# Designing a minibinder against a rhodanese-like protein

Target, a rhodanese-like protein from Gammaproteobacteria (possibly one domain of it): MDLVAQAKQHIVEIDIDAAKNSLETSLILDVREAAEYTAGHLPGAFNIPRGVLEFKIGSHPDFQDKQDAHIIVYCQSGGRSALAAEVLNKMGFNNAVSMAGGFKAWTESGNEVV

Starting binder, 81 residues: MMTEKERYEYYAKELEKNPEETAEILKKELEEELGLKVEMYYEPFDDVMMYVVKDYVFPAMSYPEMRLNGDFEEFKKFVLN

On one side of the site, the binder's Phe45 and Asp46 meet the target's Ser77 to Arg80, where a loop runs into a helix. Nearby, binder Tyr41 and Glu43 rest on target Leu3 and Val4. The binder's third strand, carrying Tyr56, Val57 and Pro59, lies against target Arg50, Gly51 and Glu54. Its third helix faces target Glu33 and Val52, and its fourth covers target Phe55 and Lys56.

All structures and outcomes here are computed, with no experimental confirmation. Each step makes replacements in the baseline, the best design so far. Below, residues belong to the binder unless identified as the target's.

## 1. Tryptophan in place of Glu65

This variant's predicted affinity stays about level with the baseline. Glu65, in the third helix, sits against the like-charged target Glu33 and hydrogen-bonds to the backbone of target Ala34. Tryptophan simply leans on that alanine. Relief from repulsion may offset the lost hydrogen bond. The replacement is not kept.

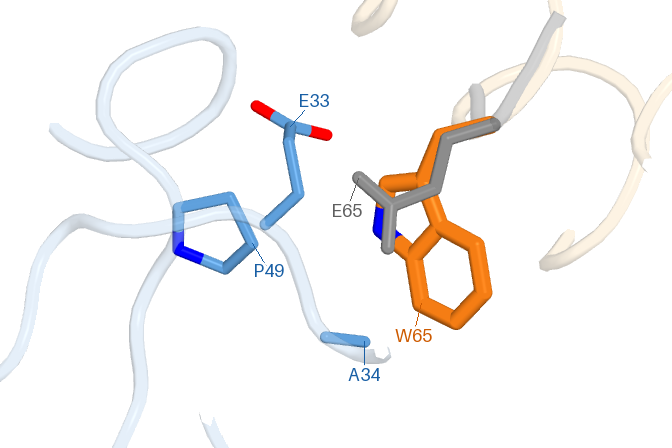
Tryptophan (orange, new) in place of Glu65 (gray, old), with target Glu33, Ala34 and Pro49 (blue). Only one of the repeated predictions is pictured each time, with dashes for its possible hydrogen bonds; the text follows the consensus of the predictions, so the two can differ.

## 2. Leucine in place of Tyr56, tyrosine in place of Ser62, arginine in place of Glu65

Following these replacements, predicted binding is greatly reduced. In the baseline, Tyr56 hydrogen-bonds to target Glu54 and the backbone of target Gly51, while Ser62 bonds to target Glu33. The variant cannot be placed reliably on the target, so its contacts are unknown. Leucine lacks the hydroxyl of Tyr56, and tyrosine may be too bulky at position 62, but neither effect is isolated. The baseline stands.

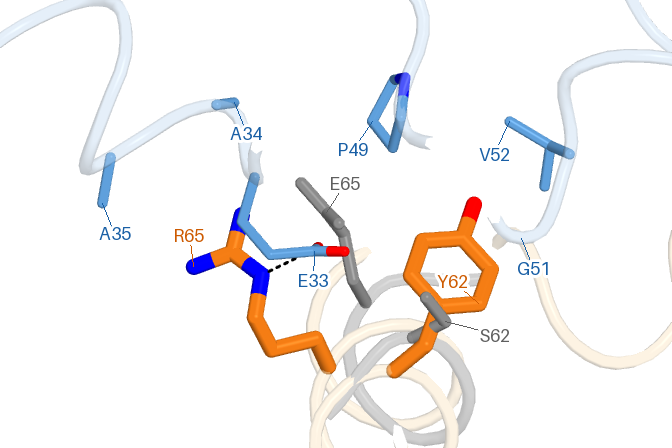
Tyrosine in place of Ser62 and arginine in place of Glu65, near target Glu33, Ala34, Gly51 and Val52.

## 3. Glycine in place of Glu43, phenylalanine in place of Met61, arginine in place of Glu65

Relative to the baseline, modelled binding deteriorates sharply. Glu43, in the first strand, rests on target Val4, and Met61 only grazes target Glu33. The variant has no dependable bound structure. Glycine may weaken the strand as well as removing a packing side chain. Arginine looks like a natural partner for target Glu33, yet it does not rescue this combination, which is dropped.

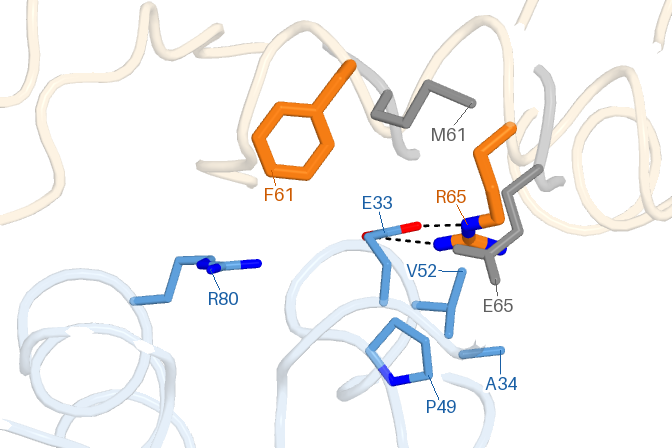
Arginine in place of Glu65 and phenylalanine in place of Met61, near target Glu33, Ala34, Val52 and Arg80.

## 4. Aspartate in place of Val57, tyrosine in place of Phe78

This variant's predicted affinity rises above the baseline. Val57 touches target Leu3 and hydrogen-bonds through its backbone to target Arg50. Aspartate keeps both interactions, reaches target Leu83 and forms a salt bridge with the arginine. Tyr78, in the fourth helix, covers target Glu54 and Phe55 as phenylalanine does. Elsewhere, Glu65 loses both its close approach to the charge of target Glu33 and its bond to target Ala34.

The new charge pair is a plausible contributor, although the two replacements cannot be separated. Both enter the baseline.

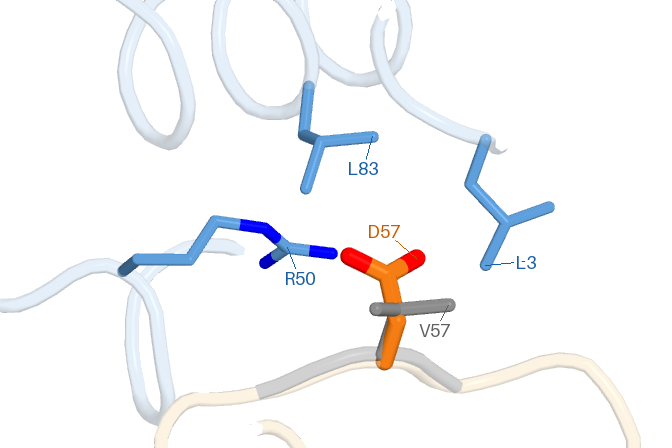
Aspartate in place of Val57, with target Leu3, Arg50 and Leu83.

## 5. Leucine in place of Asp57

Following this replacement, computed binding is much weaker. Leucine still touches target Leu3 and Leu83 and keeps the backbone bond to target Arg50, but the salt bridge is gone. The disturbance also spreads: Tyr56 loses its hold on target Gly51, which Phe58 now touches, Asp46 loses a bond to the backbone of target Gly78, and Glu65 again approaches target Glu33. These shifts suggest that leucine's shape fits poorly, beyond any cost of losing the charge. Asp57 stays.

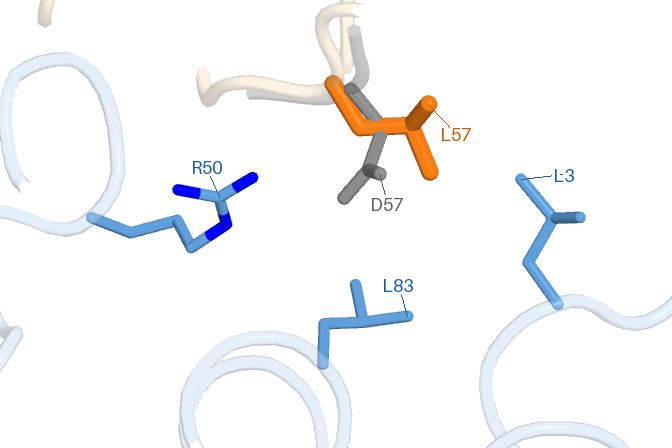
Leucine in place of Asp57, with target Leu3, Arg50 and Leu83.

## 6. Leucine in place of Asp71, phenylalanine in place of Tyr78

Compared with the baseline, predicted binding deteriorates. Asp71, in the fourth helix, forms a salt bridge with target Lys56, whereas leucine merely lies against it. Either ring at position 78 contacts target Glu54 and Phe55. The lost charge pair is the more visible explanation, though the missing hydroxyl may also matter. Neither replacement is kept.

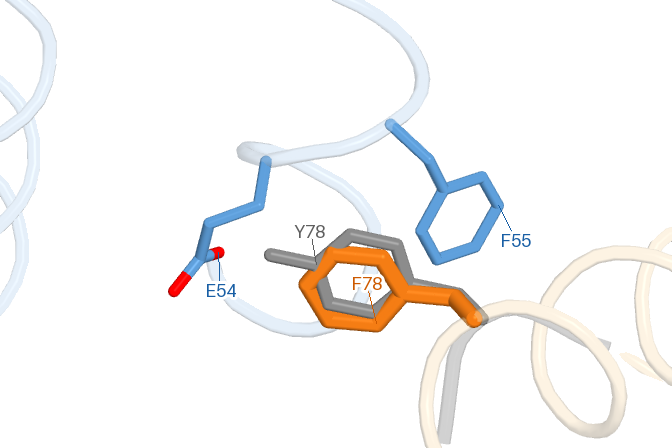
Phenylalanine in place of Tyr78, with target Glu54 and Phe55.

## 7. Phenylalanine in place of Glu74

The variant's affinity is expected to sink below the baseline. In the current baseline, Glu74 both rests on target Phe55 and pairs with the charge of target Lys56. Phenylalanine retains only the packing. An extra aromatic ring on the fourth helix apparently does not repay the lost salt bridge, and Glu74 remains.

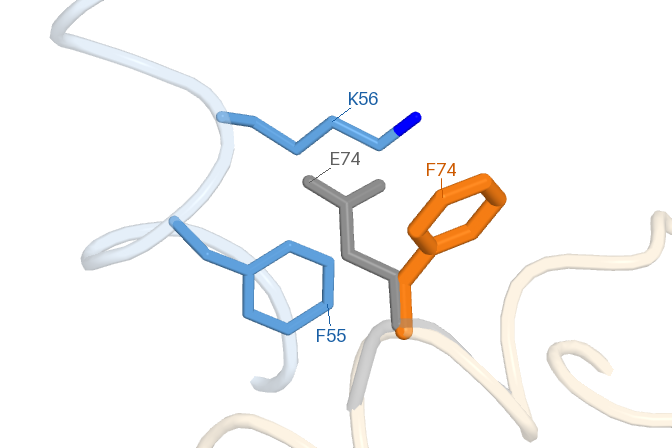
Phenylalanine in place of Glu74, with target Phe55 and Lys56.

## 8. Threonine in place of Phe45, lysine in place of Met50, asparagine in place of Glu65

After these replacements, modelled binding is greatly reduced. Phe45 reaches from its loop to target Val4, Lys8 and Gly79. Met50, in the second strand, just brushes target Leu83, and Glu65 has little contact with target Glu33. The variant's placement is too uncertain to interpret. Threonine may supply too little nonpolar surface, or lysine may bring charge too near a hydrophobic patch. The baseline is unchanged.

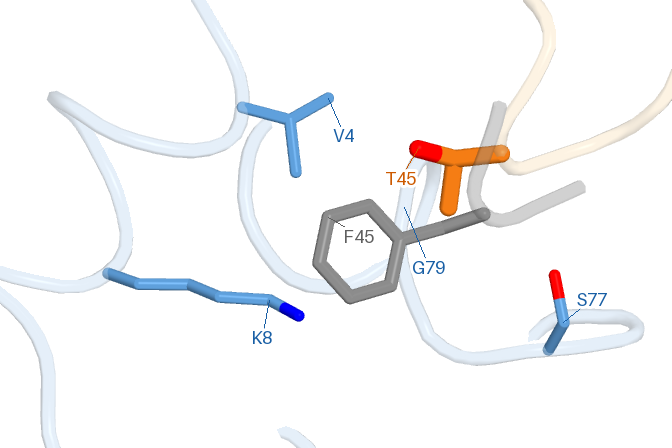
Threonine in place of Phe45, with target Val4, Lys8, Ser77 and Gly79.

## 9. Tyrosine in place of Glu74, valine in place of Tyr78

Relative to the baseline, computed binding deteriorates severely. Both original residues lie against target Phe55, and no trustworthy arrangement emerges for the variant. Tyrosine cannot reproduce the salt bridge from Glu74 to target Lys56, while valine is probably too short to cover target Glu54 and Phe55. The pair is discarded.

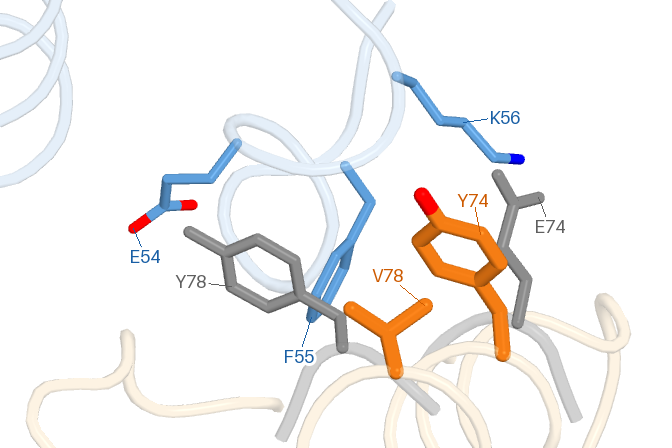
Tyrosine in place of Glu74 and valine in place of Tyr78, with target Glu54, Phe55 and Lys56.

## 10. Glutamine in place of Ser62, arginine in place of both Glu65 and Tyr78

This variant's predicted affinity sinks far below the baseline. How it would sit on the target is unresolved. Glutamine may be too long to reproduce the bond from Ser62 to target Glu33, and arginine at position 78 removes an aromatic neighbor of target Phe55. Any of the three replacements could contribute, and none is carried forward.

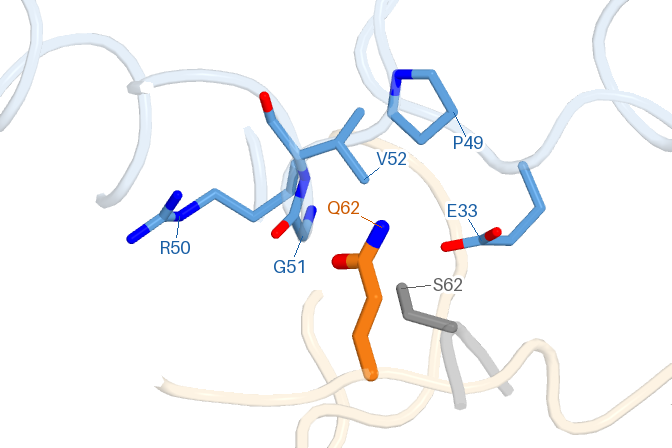
Glutamine in place of Ser62, with the variant laid onto the earlier design's pose, near target Glu33 and Pro49 to Val52.

## 11. Isoleucine in place of Asp57, leucine in place of Pro64, phenylalanine in place of Tyr78

Following these replacements, predicted binding is reduced. Isoleucine keeps the contacts with target Leu3 and Leu83 and the backbone bond to target Arg50, but has no salt bridge. Position 64 makes no lasting target contact in either form, and position 78 keeps its partners.

Elsewhere, Phe45 shifts from target Val4 toward target Ser77 and Gly78, Asp46 loses its bond to that glycine, and Glu65 nears the charge of target Glu33. The decline cannot be assigned to one replacement, and the baseline holds.

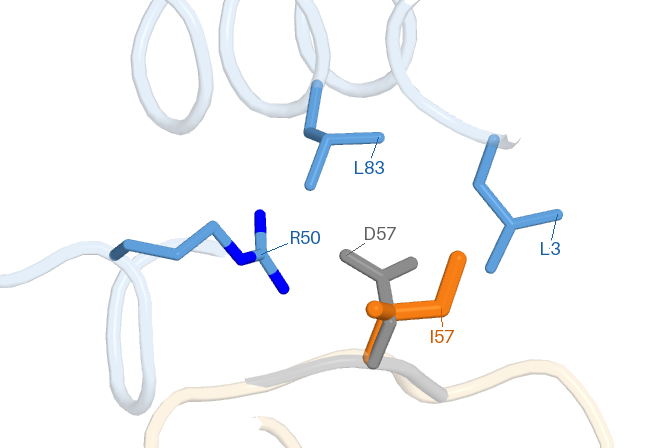
Isoleucine in place of Asp57, with target Leu3, Arg50 and Leu83.

## 12. Isoleucine in place of Phe45

Relative to the baseline, modelled binding improves greatly. Phenylalanine spans target Val4, Lys8 and Gly79 and bonds through its backbone to target Ser77. Isoleucine instead nestles along target Ser77, Gly78 and Gly79. Glycines leave the main chain exposed, and a compact, branched nonpolar side chain may fit that surface more closely than a broad ring. The gain comes even though Tyr56 stops packing against target Gly51. Ile45 joins the baseline.

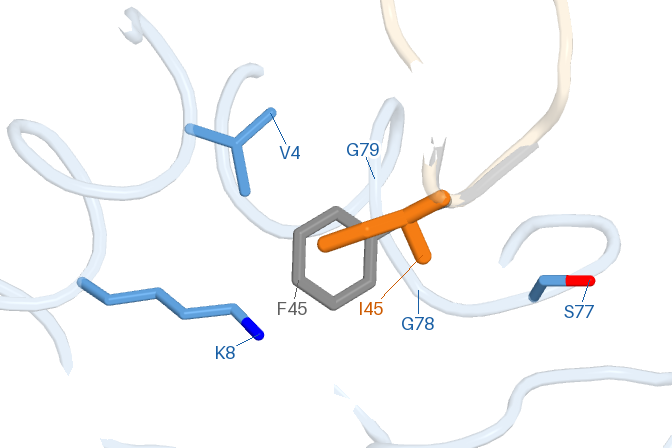
Isoleucine in place of Phe45, with target Val4, Lys8 and Ser77 to Gly79.

## 13. Aspartate in place of Glu4, isoleucine in place of Asp57, leucine in place of Phe58

The variant's computed affinity rises above the baseline. Position 4 has no consistent target contact, and position 58 only skims target Gly51 before and after. Ile57 gives up the salt bridge to target Arg50, keeps the backbone bond, and touches target Leu83 as well as Leu3. Tyr56 gains packing against target Gly51 and Phe55. Meanwhile, Pro59 leaves target Arg80, Met61 leaves target Glu33, and Glu65 approaches that same glutamate.

Better nonpolar packing along the third strand may outweigh these losses. Since Ile57 also appears in the weaker variant of step 11, its value may depend on its neighbors, or the accompanying replacements may decide the outcome. All three are kept.

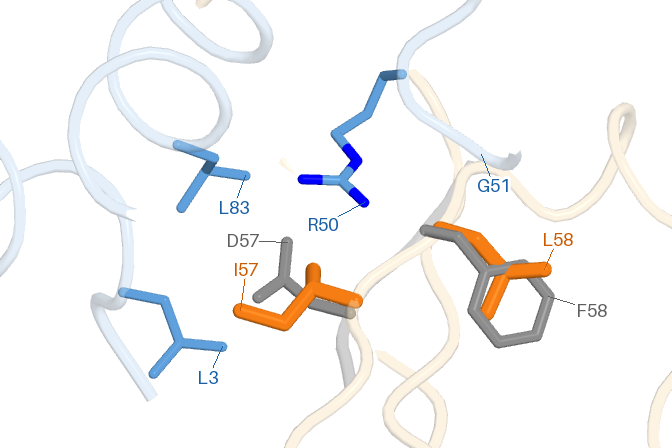
Isoleucine in place of Asp57 and leucine in place of Phe58, with target Leu3, Arg50, Gly51 and Leu83.

## 14. Isoleucine in place of Met50, alanine in place of Asp71

Following these replacements, predicted binding is sharply reduced. Alanine loses the salt bridge to target Lys56 and scarcely reaches the surface. Position 50 trades a faint contact with target Leu83 for one with target Leu3, from which Tyr41 pulls away, while Pro59 regains target Arg80. Together with step 6, this suggests that the charge at position 71 matters, though neither step isolates it. Both replacements are dropped.

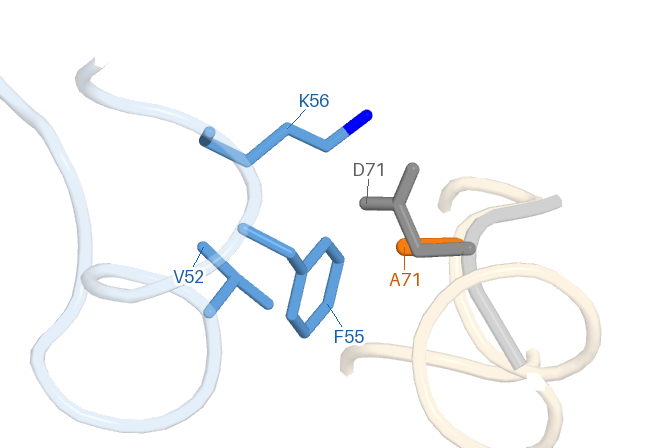
Alanine in place of Asp71, with target Val52, Phe55 and Lys56.

## 15. Tyrosine in place of both Arg7 and Leu68

Relative to the baseline, modelled binding is essentially unchanged. These positions, in the first and third helices, make no sustained contact with the target before or after. Ser62 loses its hydrogen bond to target Glu33 at little apparent cost. The tyrosines are not adopted.

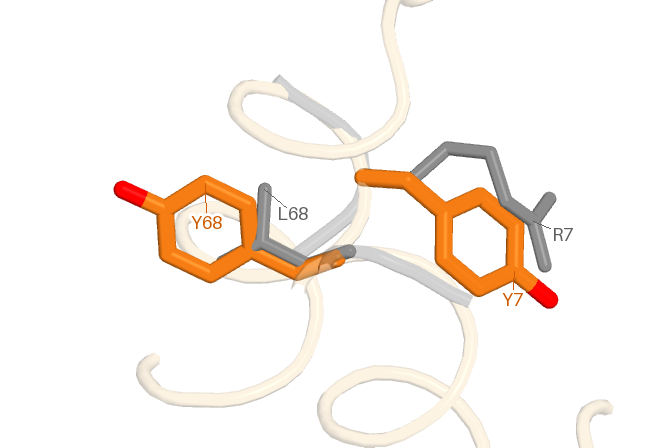
Tyrosine in place of Arg7 and Leu68, with no target residue near enough to show.

## 16. Glutamine in place of Asp46

This variant's predicted affinity falls far below the baseline. Asp46 hydrogen-bonds to the backbone of target Ser77, Gly79 and Arg80 and forms a salt bridge with that arginine. A short carboxylate suits such a site, where backbone NH groups gather at the start of a helix.

Glutamine, longer and neutral, manages only contact with target Gln76 and a hydrogen bond to target Arg80. Tyr41 loses target Leu3, Glu43 and Ile45 lose target Val4, and Ile45 meets target Lys104. This rearrangement suggests that Asp46 positions the whole binder. It is retained.

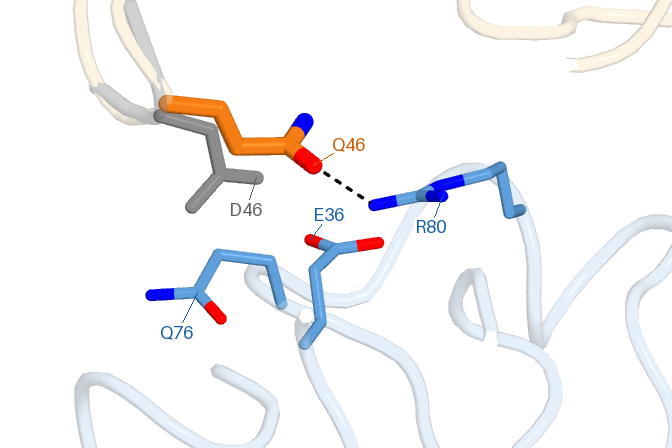
Glutamine in place of Asp46, with the old binder laid onto the new pose, near target Glu36, Gln76 and Arg80.

## The resulting design

The best design comes from step 13 and differs from the start at Asp4, Ile45, Ile57, Leu58 and Tyr78. Its interface is modelled with confidence, and its predicted binding is far better than the starting binder's.

Final sequence: MMTDKERYEYYAKELEKNPEETAEILKKELEEELGLKVEMYYEPIDDVMMYVVKDYILPAMSYPEMRLNGDFEEFKKYVLN

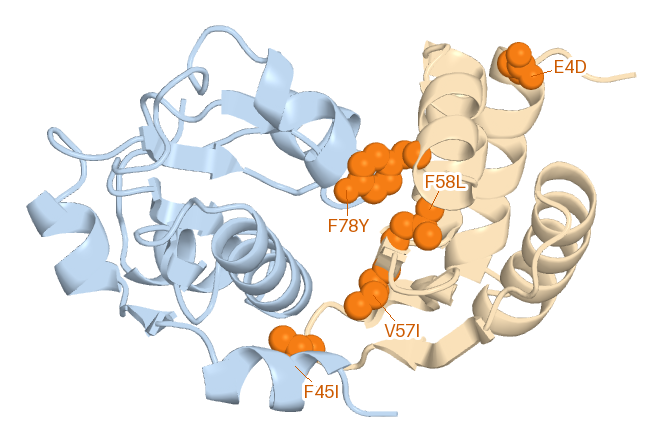
The whole final complex, with the target pale blue, the binder pale orange and the side chains that differ from the start as orange spheres.

## What this target wants from a binder

The predictions most clearly favor a compact hydrophobic residue at position 45 followed by aspartate at 46, both set against target Ser77 to Arg80. On the third strand, they favor designs that keep Tyr56 bonded to target Gly51 and Glu54. Position 57 packs beside target Leu3, and both aspartate and isoleucine appear there in improved designs, so a salt bridge to target Arg50 seems optional.

On the fourth helix, the favored arrangement pairs acidic residues at 71 and 74 with target Lys56 and sets aromatic rings at 75 and 78 against target Phe55. Tyrosine may be preferable at 78, although it is never tested alone.

The predictions argue against glutamine at 46, leucine at 57 and uncharged residues facing target Lys56, and more tentatively against removing the rings at 56 or 78. They show no gain from adding bulk at position 65 or at positions 7 and 68.